# Lecture Notes: Building a Minibinder for a Bacterial Lipocalin-like Protein

The target is a lipocalin-like domain-containing protein from bacteria.

Target sequence: MKKKMLAATLLMGLLAACGGNSASIVGSWVEPVPGLEGQVQGIKMEEGGVASSVNMATLVYESWKQEGTKLILTGKSIGNGQTIEFVDTMDIKRLTADSLVLDNQGMEIRYAKQK

Starting binder, a minibinder: DEILLGETPDGVEFFVRDGKFYIRDGDDVYEINVDNVPDADPDDPKSYLPYLTHVARQIRKQKNQ

Structure prediction before any mutation:
């Protein structure tokens, strides 16, 4: 009896962990900077839709919104003597507790969650 | 001659030639204006790599639309 109850409890715990949907996009998400060993860059997404940049002065995120499999990012791009406001819609290809994969129309960006 | 600065996992290359910055994506080569890029050091071309990565993503977005 107790062994079966413990097994059922473990299954409920596993289902609750899986069903708890560890796919929250809230957090700091980083990728390596190509060509710069040991440096990372990315996006911090906060509860309530506030976004900010991790180690990026030229791409300043301001807000985020998740709509199904889409991530909508807003912010400012700084370069060439200009500041340009943008709205980007990206496809969420993978979202787990420690992995976020976005597709920006043919370029995959693979993030790991920063602790 | 070309000096490779970096390459993305999906094969986009960033390089310098004749003091100018370029992005190569397959057969397409783009000259990139790097004037007034914040936090970049003109004496260290690799310091431009975060900006070049962003520009490469914008270029691909436009190509696929």
């Amino acid at each position: 009896m107790k062994k079966k109850m413990l097994a059922a409890t473990l299954l409920m715990g596993l289902l609750a962990a899986c069903g708890g949907n560890s796919a929250s996009i809230v957090g700091s998400w980083v990728e390596p900077v190509p060509g710069l060993e040991g440096q990372v860059q990315g996006i911090k997404m906060e509860e309530g839709g506030v976004a900010s940049s991790v180690n990026m002065a030229t791409l300043v995120y301001e807000s985020w919104k998740q709509e199904g499999t889409k991530l909508i990012l807003t912010g400012k791009s700084i370069g060439n003597g200009q500041t340009i406001e943008f709205v980007d819609t990206m496809d969420i290809k993978r979202l787990t507790a420690d992995s976020l994969v976005l597709d920006n129309q043919g370029m995959e960006i693979r993030y790991a969650k920063q602790k | 001659d070309e000096i490779l600065l970096g390459e993305t996992p999906d094969g986009v290359e960033f390089f310098v030639r004749d003091g100018k910055f370029y992005i190569r994506d397959g057969d397409d080569v783009y000259e990139i204006n790097v004037d007034n890029v914040p936090d970049a050091d003109p004496d260290d071309p690799k310091s431009y790599l975060p900006y070049l990565t962003h520009v490469a993503r914008q270029i691909r977005k436009q190509k696929n639309q």

Every structure and every outcome below was computed by a model; none was measured in a laboratory.

## Pro38Tyr

The first substitution, Pro38Tyr, fell in a binder loop. Pro38 had rested against the target's Ala57, Thr58 and Ile78.

For this variant, target binding was predicted to be preserved, so the starting design remained the running best. Tyr38 still touched Ala57 and Thr58 but gave up Ile78. Elsewhere, the binder's Asp39 and Lys61 gained hydrogen bonds to the target's backbone at Ala57 and Val87. These gains may have offset the lost contact.

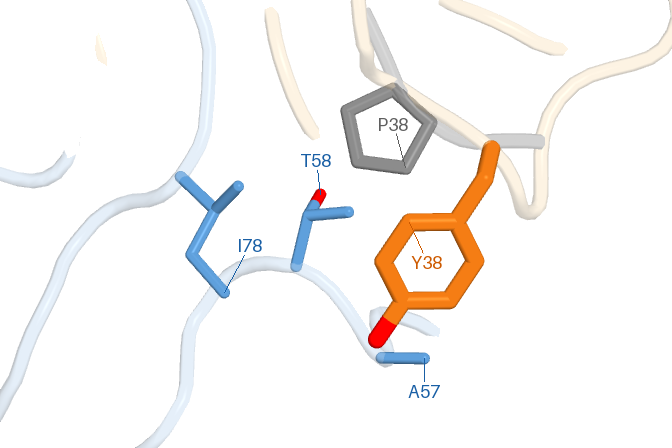
Close-up of Pro38Tyr with the target's Ala57, Thr58 and Ile78; the old side chain is gray, the new one orange and the target's residues blue. Only one of the repeated predictions is pictured each time, with dashes for its possible hydrogen bonds; only those that persist from model to model count as bonds in the text.

## Asn36Asp with Val55Lys

This variant paired a loop substitution, Asn36Asp, with a helix substitution, Val55Lys. Asn36 had made only slight contact with the target's Gly81, and Val55 had no steady partner.

Asn36Asp and Val55Lys in the binder together strengthened the predicted binding to the target. Both were carried forward. Asp36 now sat firmly against Gly81, while Lys55 still had no lasting contact. That is a thin explanation for the gain, and the pair was not separated here.

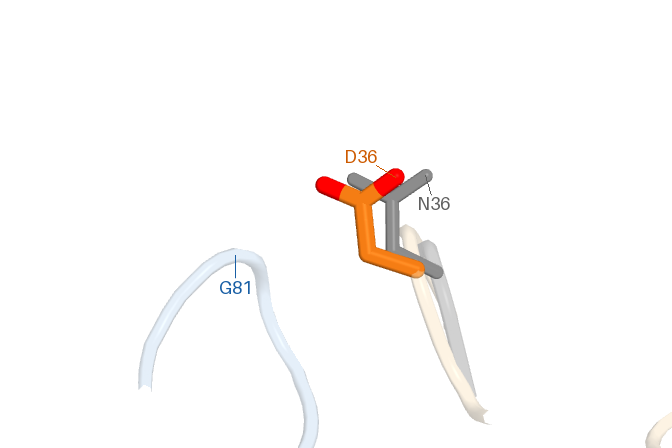
Close-up of Asn36Asp with the target's Gly81.

## Gly6Ala with Tyr51Asp

Gly6Ala lay in the binder's first strand, where Gly6 had only grazed the target's Gly35. Tyr51Asp lay in the helix, where Tyr51 had leaned on the target's Thr58 and Gly79.

On this prediction, the two substitutions would make binding much stronger, and both joined the running best. Ala6 now met the target's Pro34. Asp51 contacted Met56, Ala57 and Thr58, with hydrogen bonds to the backbone of Ala57 and Thr58 and to the Thr58 side chain. A likely reason is that a short, acidic side chain suited this polar stretch better than a bulky ring. The gain came even though the binder's Asn33 and Asp35 lost their hydrogen bonds to Asn80.

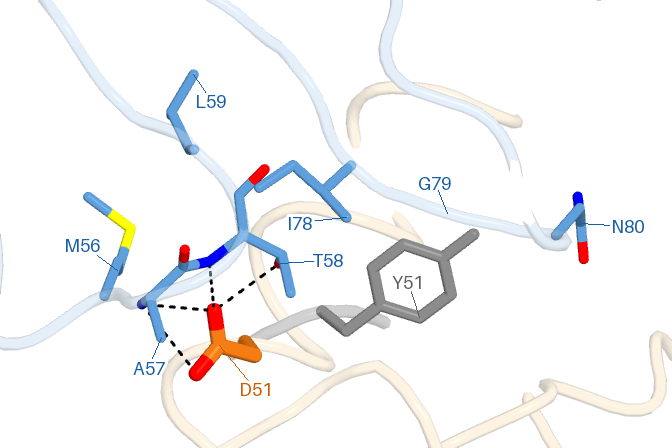
Close-up of Tyr51Asp with the target's Met56, Ala57, Thr58 and neighbouring residues.

## Lys61Trp with Gln65Glu

Both substitutions fell near the end of the binder. Lys61, in the helix, had formed a salt bridge with the target's Asp88 and touched Asn104, Gln105 and Met107. Gln65, in the tail, had hydrogen-bonded to Gln105.

Status of Lys61Trp with Gln65Glu: predicted affinity diminished versus the running best, which stayed unchanged. Trp61 contacted Asn104, Met107 and Ile109, but an uncharged ring could not replace the salt bridge. Glu65 only skimmed Gln105. Losing the charge pairing probably hurt, though the shares of the two substitutions remained unknown.

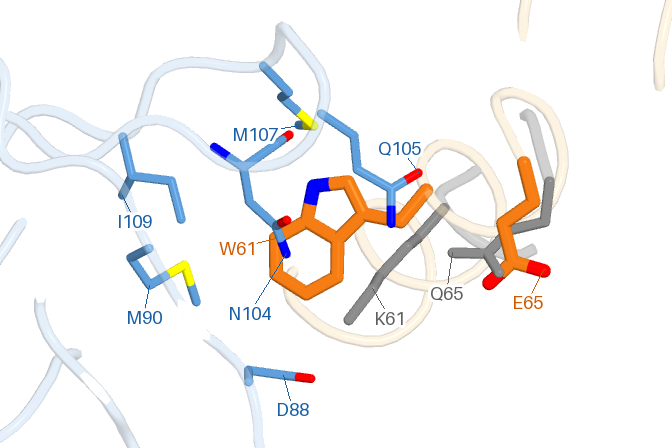
Close-up of Lys61Trp and Gln65Glu with the target's Asp88, Asn104, Gln105, Met107 and Ile109.

## Glu7Gly with Pro50Ala

Glu7, in the first strand, had made only passing contact with the target's Pro34. Pro50, in the helix, had sat against Val33, Leu36 and Asn55.

With the binder edited by Glu7Gly and Pro50Ala, the model expected it to bind the target far less strongly, and neither was kept. The predicted complex was too uncertain for its new contacts to be read. Alanine offers less nonpolar surface than proline, which may have mattered, but the substitutions were not tested apart.

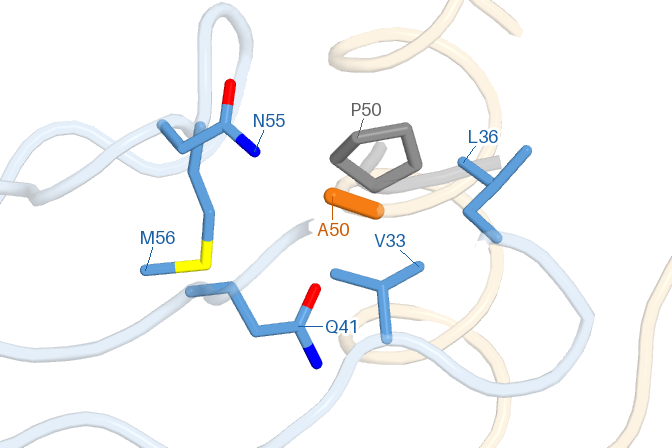
Close-up of Pro50Ala with the target's Val33, Leu36 and Asn55.

## Pro50Val with Arg57Val

Pro50 was substituted again, this time alongside Arg57 farther along the helix. Arg57 had formed a salt bridge with the target's Glu31 and lain against Met107 and Ile109.

For this double variant, target binding was predicted to be greatly diminished, so the running best stood. Again the model settled on no dependable arrangement. Valine cannot carry arginine's charge, so the Glu31 pairing was no longer possible; how much Pro50Val contributed was unclear.

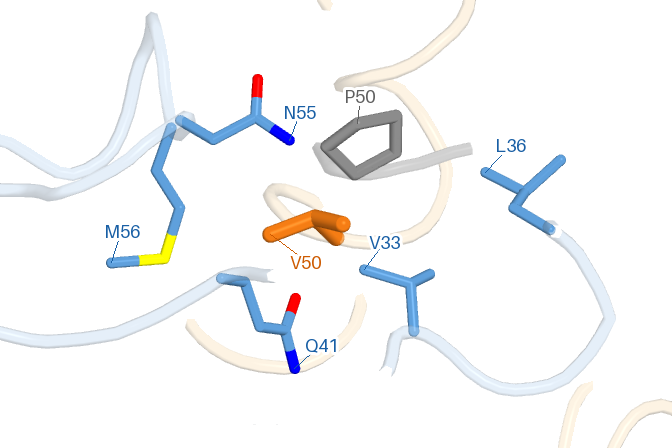
Close-up of Pro50Val with the target's Val33, Leu36 and Asn55.

## Leu49Ile with Arg57Glu

Both positions lay in the binder's helix. Leu49 had rested on the target's Gly35 and Leu36, and Arg57 held the contacts described above.

Leu49Ile and Arg57Glu in the binder weakened predicted binding to the target by a wide margin, and both were dropped. No trustworthy contacts could be assigned. Glu57 would bring a negative charge towards the target's negative Glu31, a plausible source of repulsion, but Leu49Ile was present too.

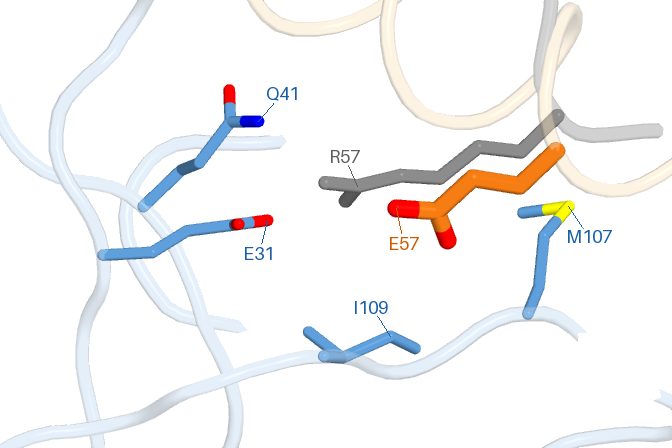
Close-up of Arg57Glu with the target's Glu31, Met107 and Ile109.

## Arg57Leu with Lys61Arg

This variant altered both of the helix's salt-bridging residues: Arg57, paired with the target's Glu31, and Lys61, paired with Asp88.

On this prediction, Arg57Leu with Lys61Arg would make binding much weaker, and the running best was retained. The modelled interface was too uncertain to interpret. Leu57 gave up its charge while Arg61 kept one, so the loss at position 57 is the simpler suspect, though not an isolated one.

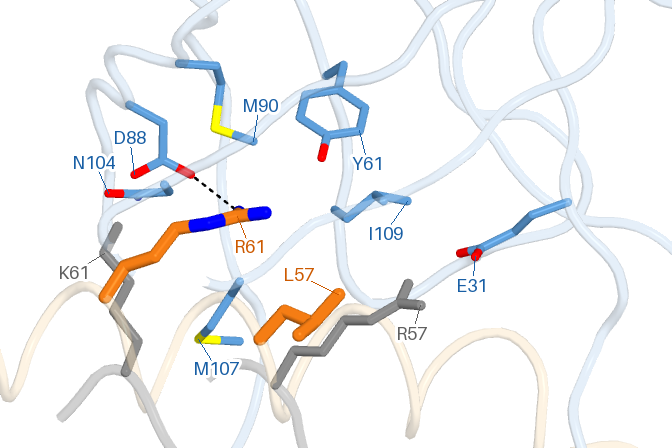
Close-up of Lys61Arg and Arg57Leu with the target's Glu31, Asp88, Met107 and Ile109.

## Ala6Gly with Asp36Asn

These substitutions restored the starting residues at two positions. Ala6 had touched the target's Pro34. Asp36 had touched Ile78 and Gly79 and hydrogen-bonded to the backbone of Asn80.

Status of Ala6Gly with Asp36Asn: predicted affinity retained from the running best, which kept Ala6 and Asp36. Both new residues made looser contact, but the binder's Asn33 regained a hydrogen bond to Asn80, and Lys46 gained one to the backbone of Gly35. Such compensation may explain the tie. It also hints that Tyr51Asp drove much of the earlier gain made alongside Gly6Ala.

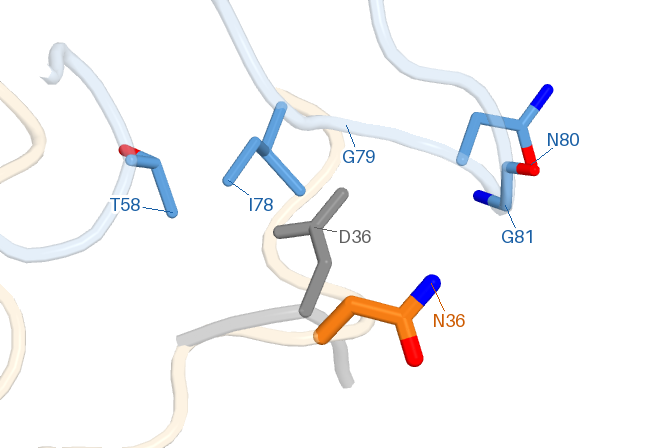
Close-up of Asp36Asn with the target's Ile78, Gly79, Asn80 and Gly81.

## Ala6Gln

Here Ala6 was substituted alone. It had rested against the target's Pro34.

With Ala6Gln, the binder was predicted to bind the target far less strongly, and the substitution was discarded. Gln6 reached both Pro34 and Gly35, yet the binder's Thr8 lost its contact with Pro34, and Gln65 lost its hydrogen bond to Gln105. A longer, polar side chain probably crowded a spot that had accepted glycine and alanine.

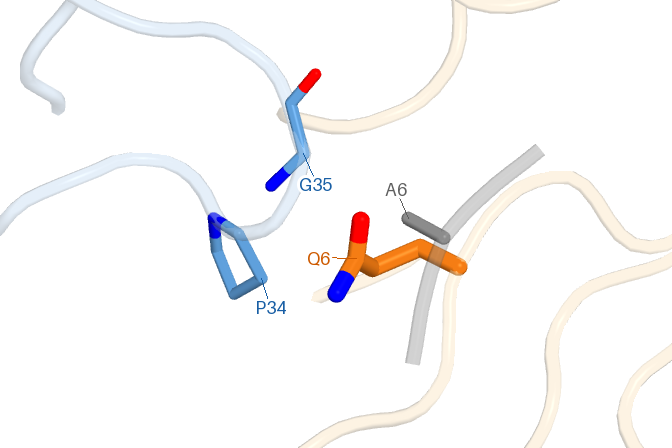
Close-up of Ala6Gln with the target's Pro34 and Gly35.

## Arg57Tyr with Gln65Arg

Arg57 still held its salt bridge to the target's Glu31 and its contacts with Met107 and Ile109. Gln65 hydrogen-bonded to Gln105.

For this variant, predicted target binding was strongly diminished, and neither substitution was adopted. Tyr57 kept Met107 and Ile109 but not the salt bridge, while Arg65 made only fleeting contact with Gln105. Nonpolar contact at position 57 apparently did not make up for the missing charge, although Gln65Arg may have added to the loss.

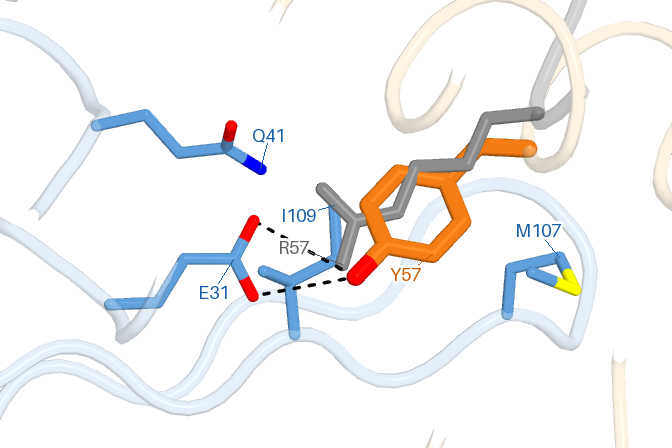
Close-up of Arg57Tyr with the target's Glu31, Met107 and Ile109.

## Pro38Gly with Asp51Gln

Pro38, in the loop, now touched the target's Ala57. Asp51, in the helix, held its contacts and hydrogen bonds around Ala57 and Thr58.

Pro38Gly and Asp51Gln in the binder sharply weakened predicted binding to the target; the running best kept Pro38 and Asp51. Gln51 touched only Thr58, with no hydrogen bonds, and Gly38 hardly met Ala57. Gln51 is polar but uncharged and longer, which may be why it did not stand in for aspartate. The two effects were not separated.

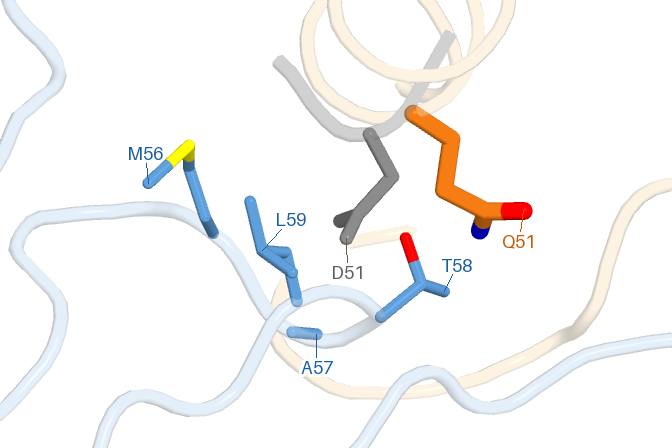
Close-up of Asp51Gln with the target's Met56, Ala57, Thr58 and Leu59.

## Thr53Asp with Arg57Val

Thr53, in the helix, had touched the target's Gln41. Arg57 was again replaced by valine.

On this prediction, the pair would make binding much weaker, and neither was carried forward. The binder shifted on the target. Asp53 hydrogen-bonded to Gln41 but lay near the like-charged Glu31, and Val57 found no steady contact. Removing a positive charge near Glu31 while adding a negative one was probably unfavourable.

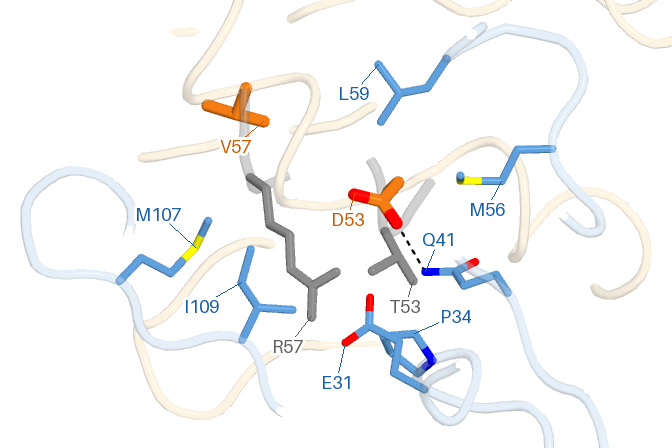
Close-up of Thr53Asp and Arg57Val with the target's Glu31, Gln41, Met107 and Ile109.

## Ala6Met with Leu49Ile

Ala6 had touched the target's Pro34, and Leu49 had rested on Gly35 and Leu36.

Status of Ala6Met with Leu49Ile: predicted affinity greatly diminished versus the running best, which was left as it was. Met6 still met Pro34, and Ile49 touched Val33 and Leu36 instead of Gly35. Meanwhile, the binder's Thr8 and Pro38 lost their contacts, and Asp36 lost its backbone hydrogen bond. Met6's extra bulk may have disturbed the fit, but Ile49 could have done so as well.

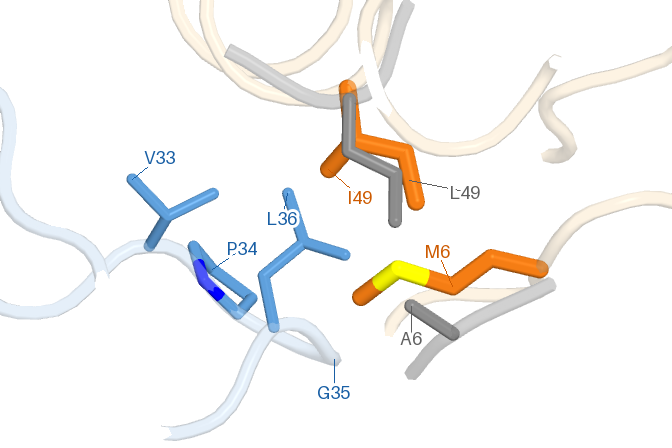
Close-up of Leu49Ile and Ala6Met with the target's Val33, Pro34, Gly35 and Leu36.

## Lys46Trp with Arg57Ile

Lys46, near the start of the helix, had lain against the target's Leu36. Arg57 kept its usual partners.

With Lys46Trp and Arg57Ile, the binder was expected to bind the target far less strongly, so both were rejected. No reliable contacts emerged. Isoleucine, like the other uncharged replacements, cannot pair with Glu31; the effect of Trp46 could not be judged.

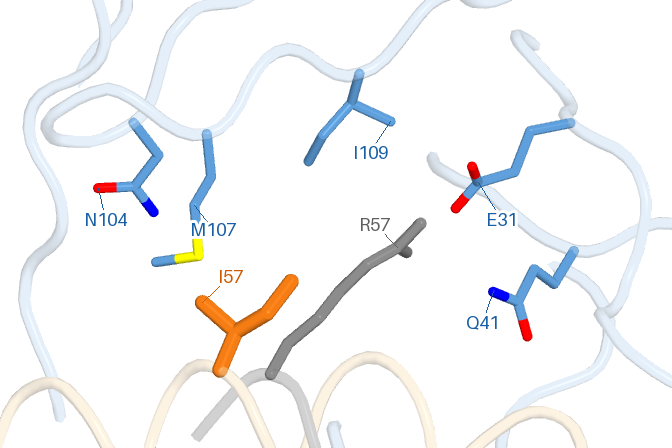
Close-up of Arg57Ile with the target's Glu31, Met107 and Ile109.

## Phe21Val

Phe21 sat in the binder's third strand, with no steady contact with the target.

For the Phe21Val variant, target binding was predicted to be greatly enhanced, and Val21 entered the running best. Val21 did not touch the target either. Elsewhere, the binder's Pro38 moved from Ala57 to Ile78, and Thr53 and Lys55 gained hydrogen bonds to Gln41 and Thr58. These small rearrangements do not clearly explain so large a gain.

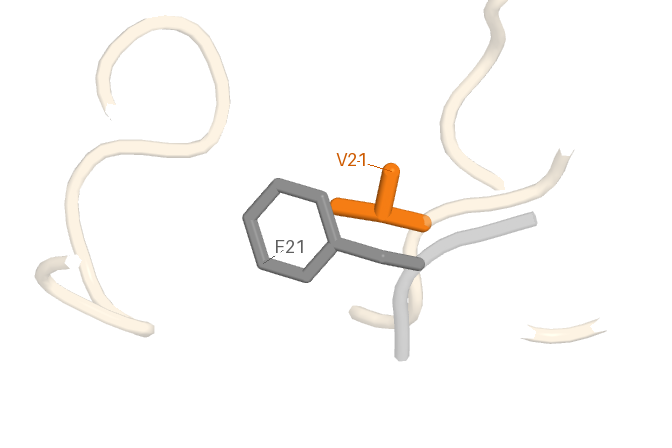
Close-up of Phe21Val, with no target residue close enough to be drawn.

## Leu49Phe

Leu49 was now substituted alone. It rested on the target's Gly35 and Leu36.

Leu49Phe in the binder greatly weakened predicted binding to the target, and Leu49 was kept. Phe49 touched the same two residues, so the contact list alone does not account for the drop. The larger aromatic ring may simply have fitted less well.

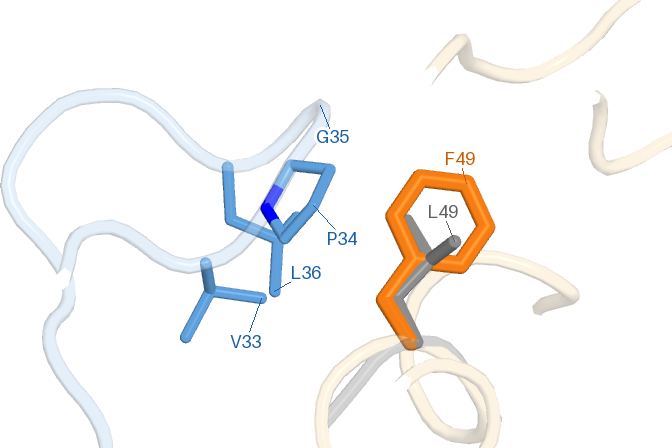
Close-up of Leu49Phe with the target's Val33, Pro34, Gly35 and Leu36.

## His54Ala with Arg57Met

His54, in the helix, had touched the target's Met56, Thr58 and Leu59 and hydrogen-bonded to Thr58. Arg57 still paired with Glu31.

On this prediction, His54Ala with Arg57Met would make binding much weaker, and the running best did not change. Ala54 kept only Leu59. Met57 still touched Met107 and Ile109 but lost the salt bridge. Both substitutions removed polar interactions, and either could have contributed.

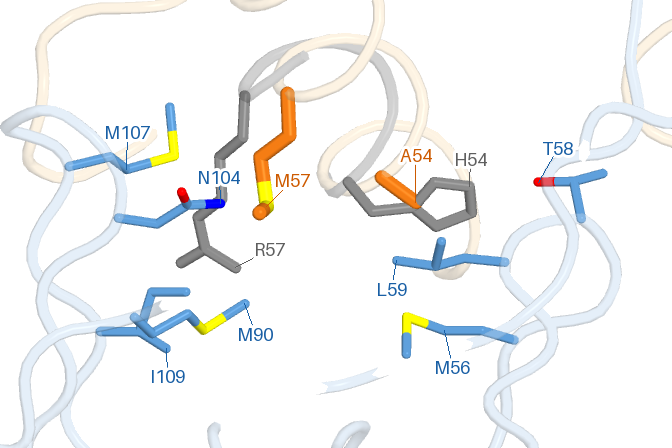
Close-up of His54Ala and Arg57Met with the target's Met56, Thr58, Leu59, Met107 and Ile109.

## Arg57Asn

This variant changed Arg57 by itself, removing its charge while keeping a polar side chain.

Status of Arg57Asn: predicted affinity much diminished versus the running best, so Arg57 stayed. Asn57 touched only Met107, losing both Ile109 and the salt bridge with Glu31. With no companion substitution to blame, this loss pointed directly to Arg57. Asparagine is shorter and uncharged, so it probably could not serve both sets of partners.

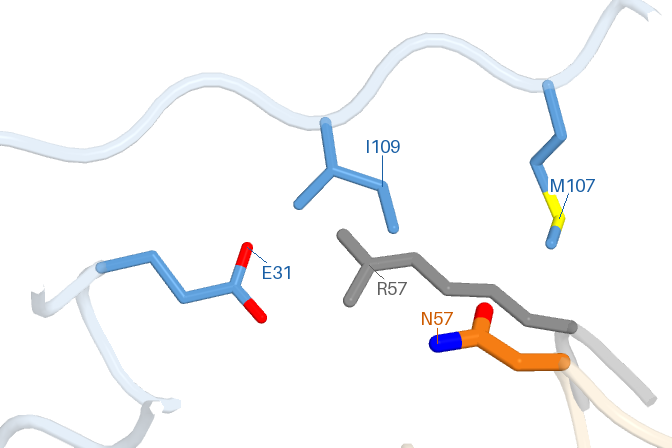
Close-up of Arg57Asn with the target's Glu31, Met107 and Ile109.

## The final design

The overall best was the Phe21Val variant, which also carried Gly6Ala, Asn36Asp, Tyr51Asp and Val55Lys. It was predicted to bind far better than the starting design.

Final binder: DEILLAETPDGVEFFVRDGKVYIRDGDDVYEINVDDVPDADPDDPKSYLPDLTHKARQIRKQKNQ

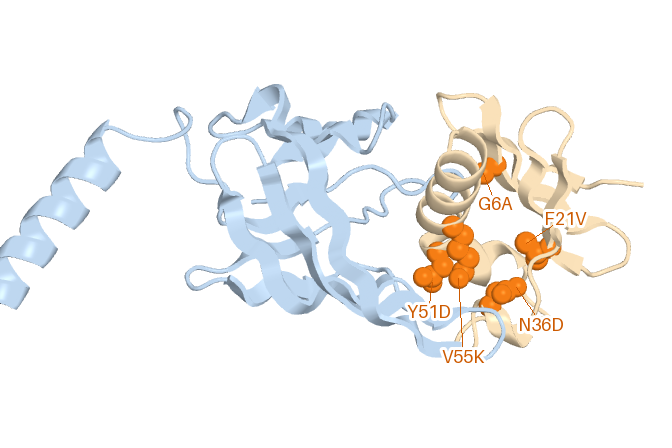
The whole final complex, with the target pale blue, the binder pale orange and the side chains that differ from the start shown as orange spheres.

## What this target wants from a binder

The predictions favor a helix with a charged end. Position 57 wants arginine, whose positive charge pairs with the target's Glu31 while its length reaches Met107 and Ile109. Every replacement tried there accompanied a large predicted loss, including asparagine on its own. Lysine at 61, facing Asp88, also looked valuable, though its substitutions always had company.

Position 51 favored a short, acidic aspartate beside Ala57 and Thr58; the evidence against tyrosine and glutamine came from paired substitutions. Position 49 favored leucine against Gly35 and Leu36, and phenylalanine alone was costly. Proline at 50 is worth keeping, with some doubt.

Near Pro34, position 6 wants a small residue: glycine and alanine looked interchangeable, while glutamine was costly. Position 38 tolerated tyrosine. Valine at 21 helped without touching the target, for reasons the contacts leave open.

What to avoid, then, is losing the positive charge opposite Glu31, adding negative charge near it, or crowding the Pro34 edge. The roles of Lys46, Thr53 and His54 remain unsettled, because each was changed only together with Arg57.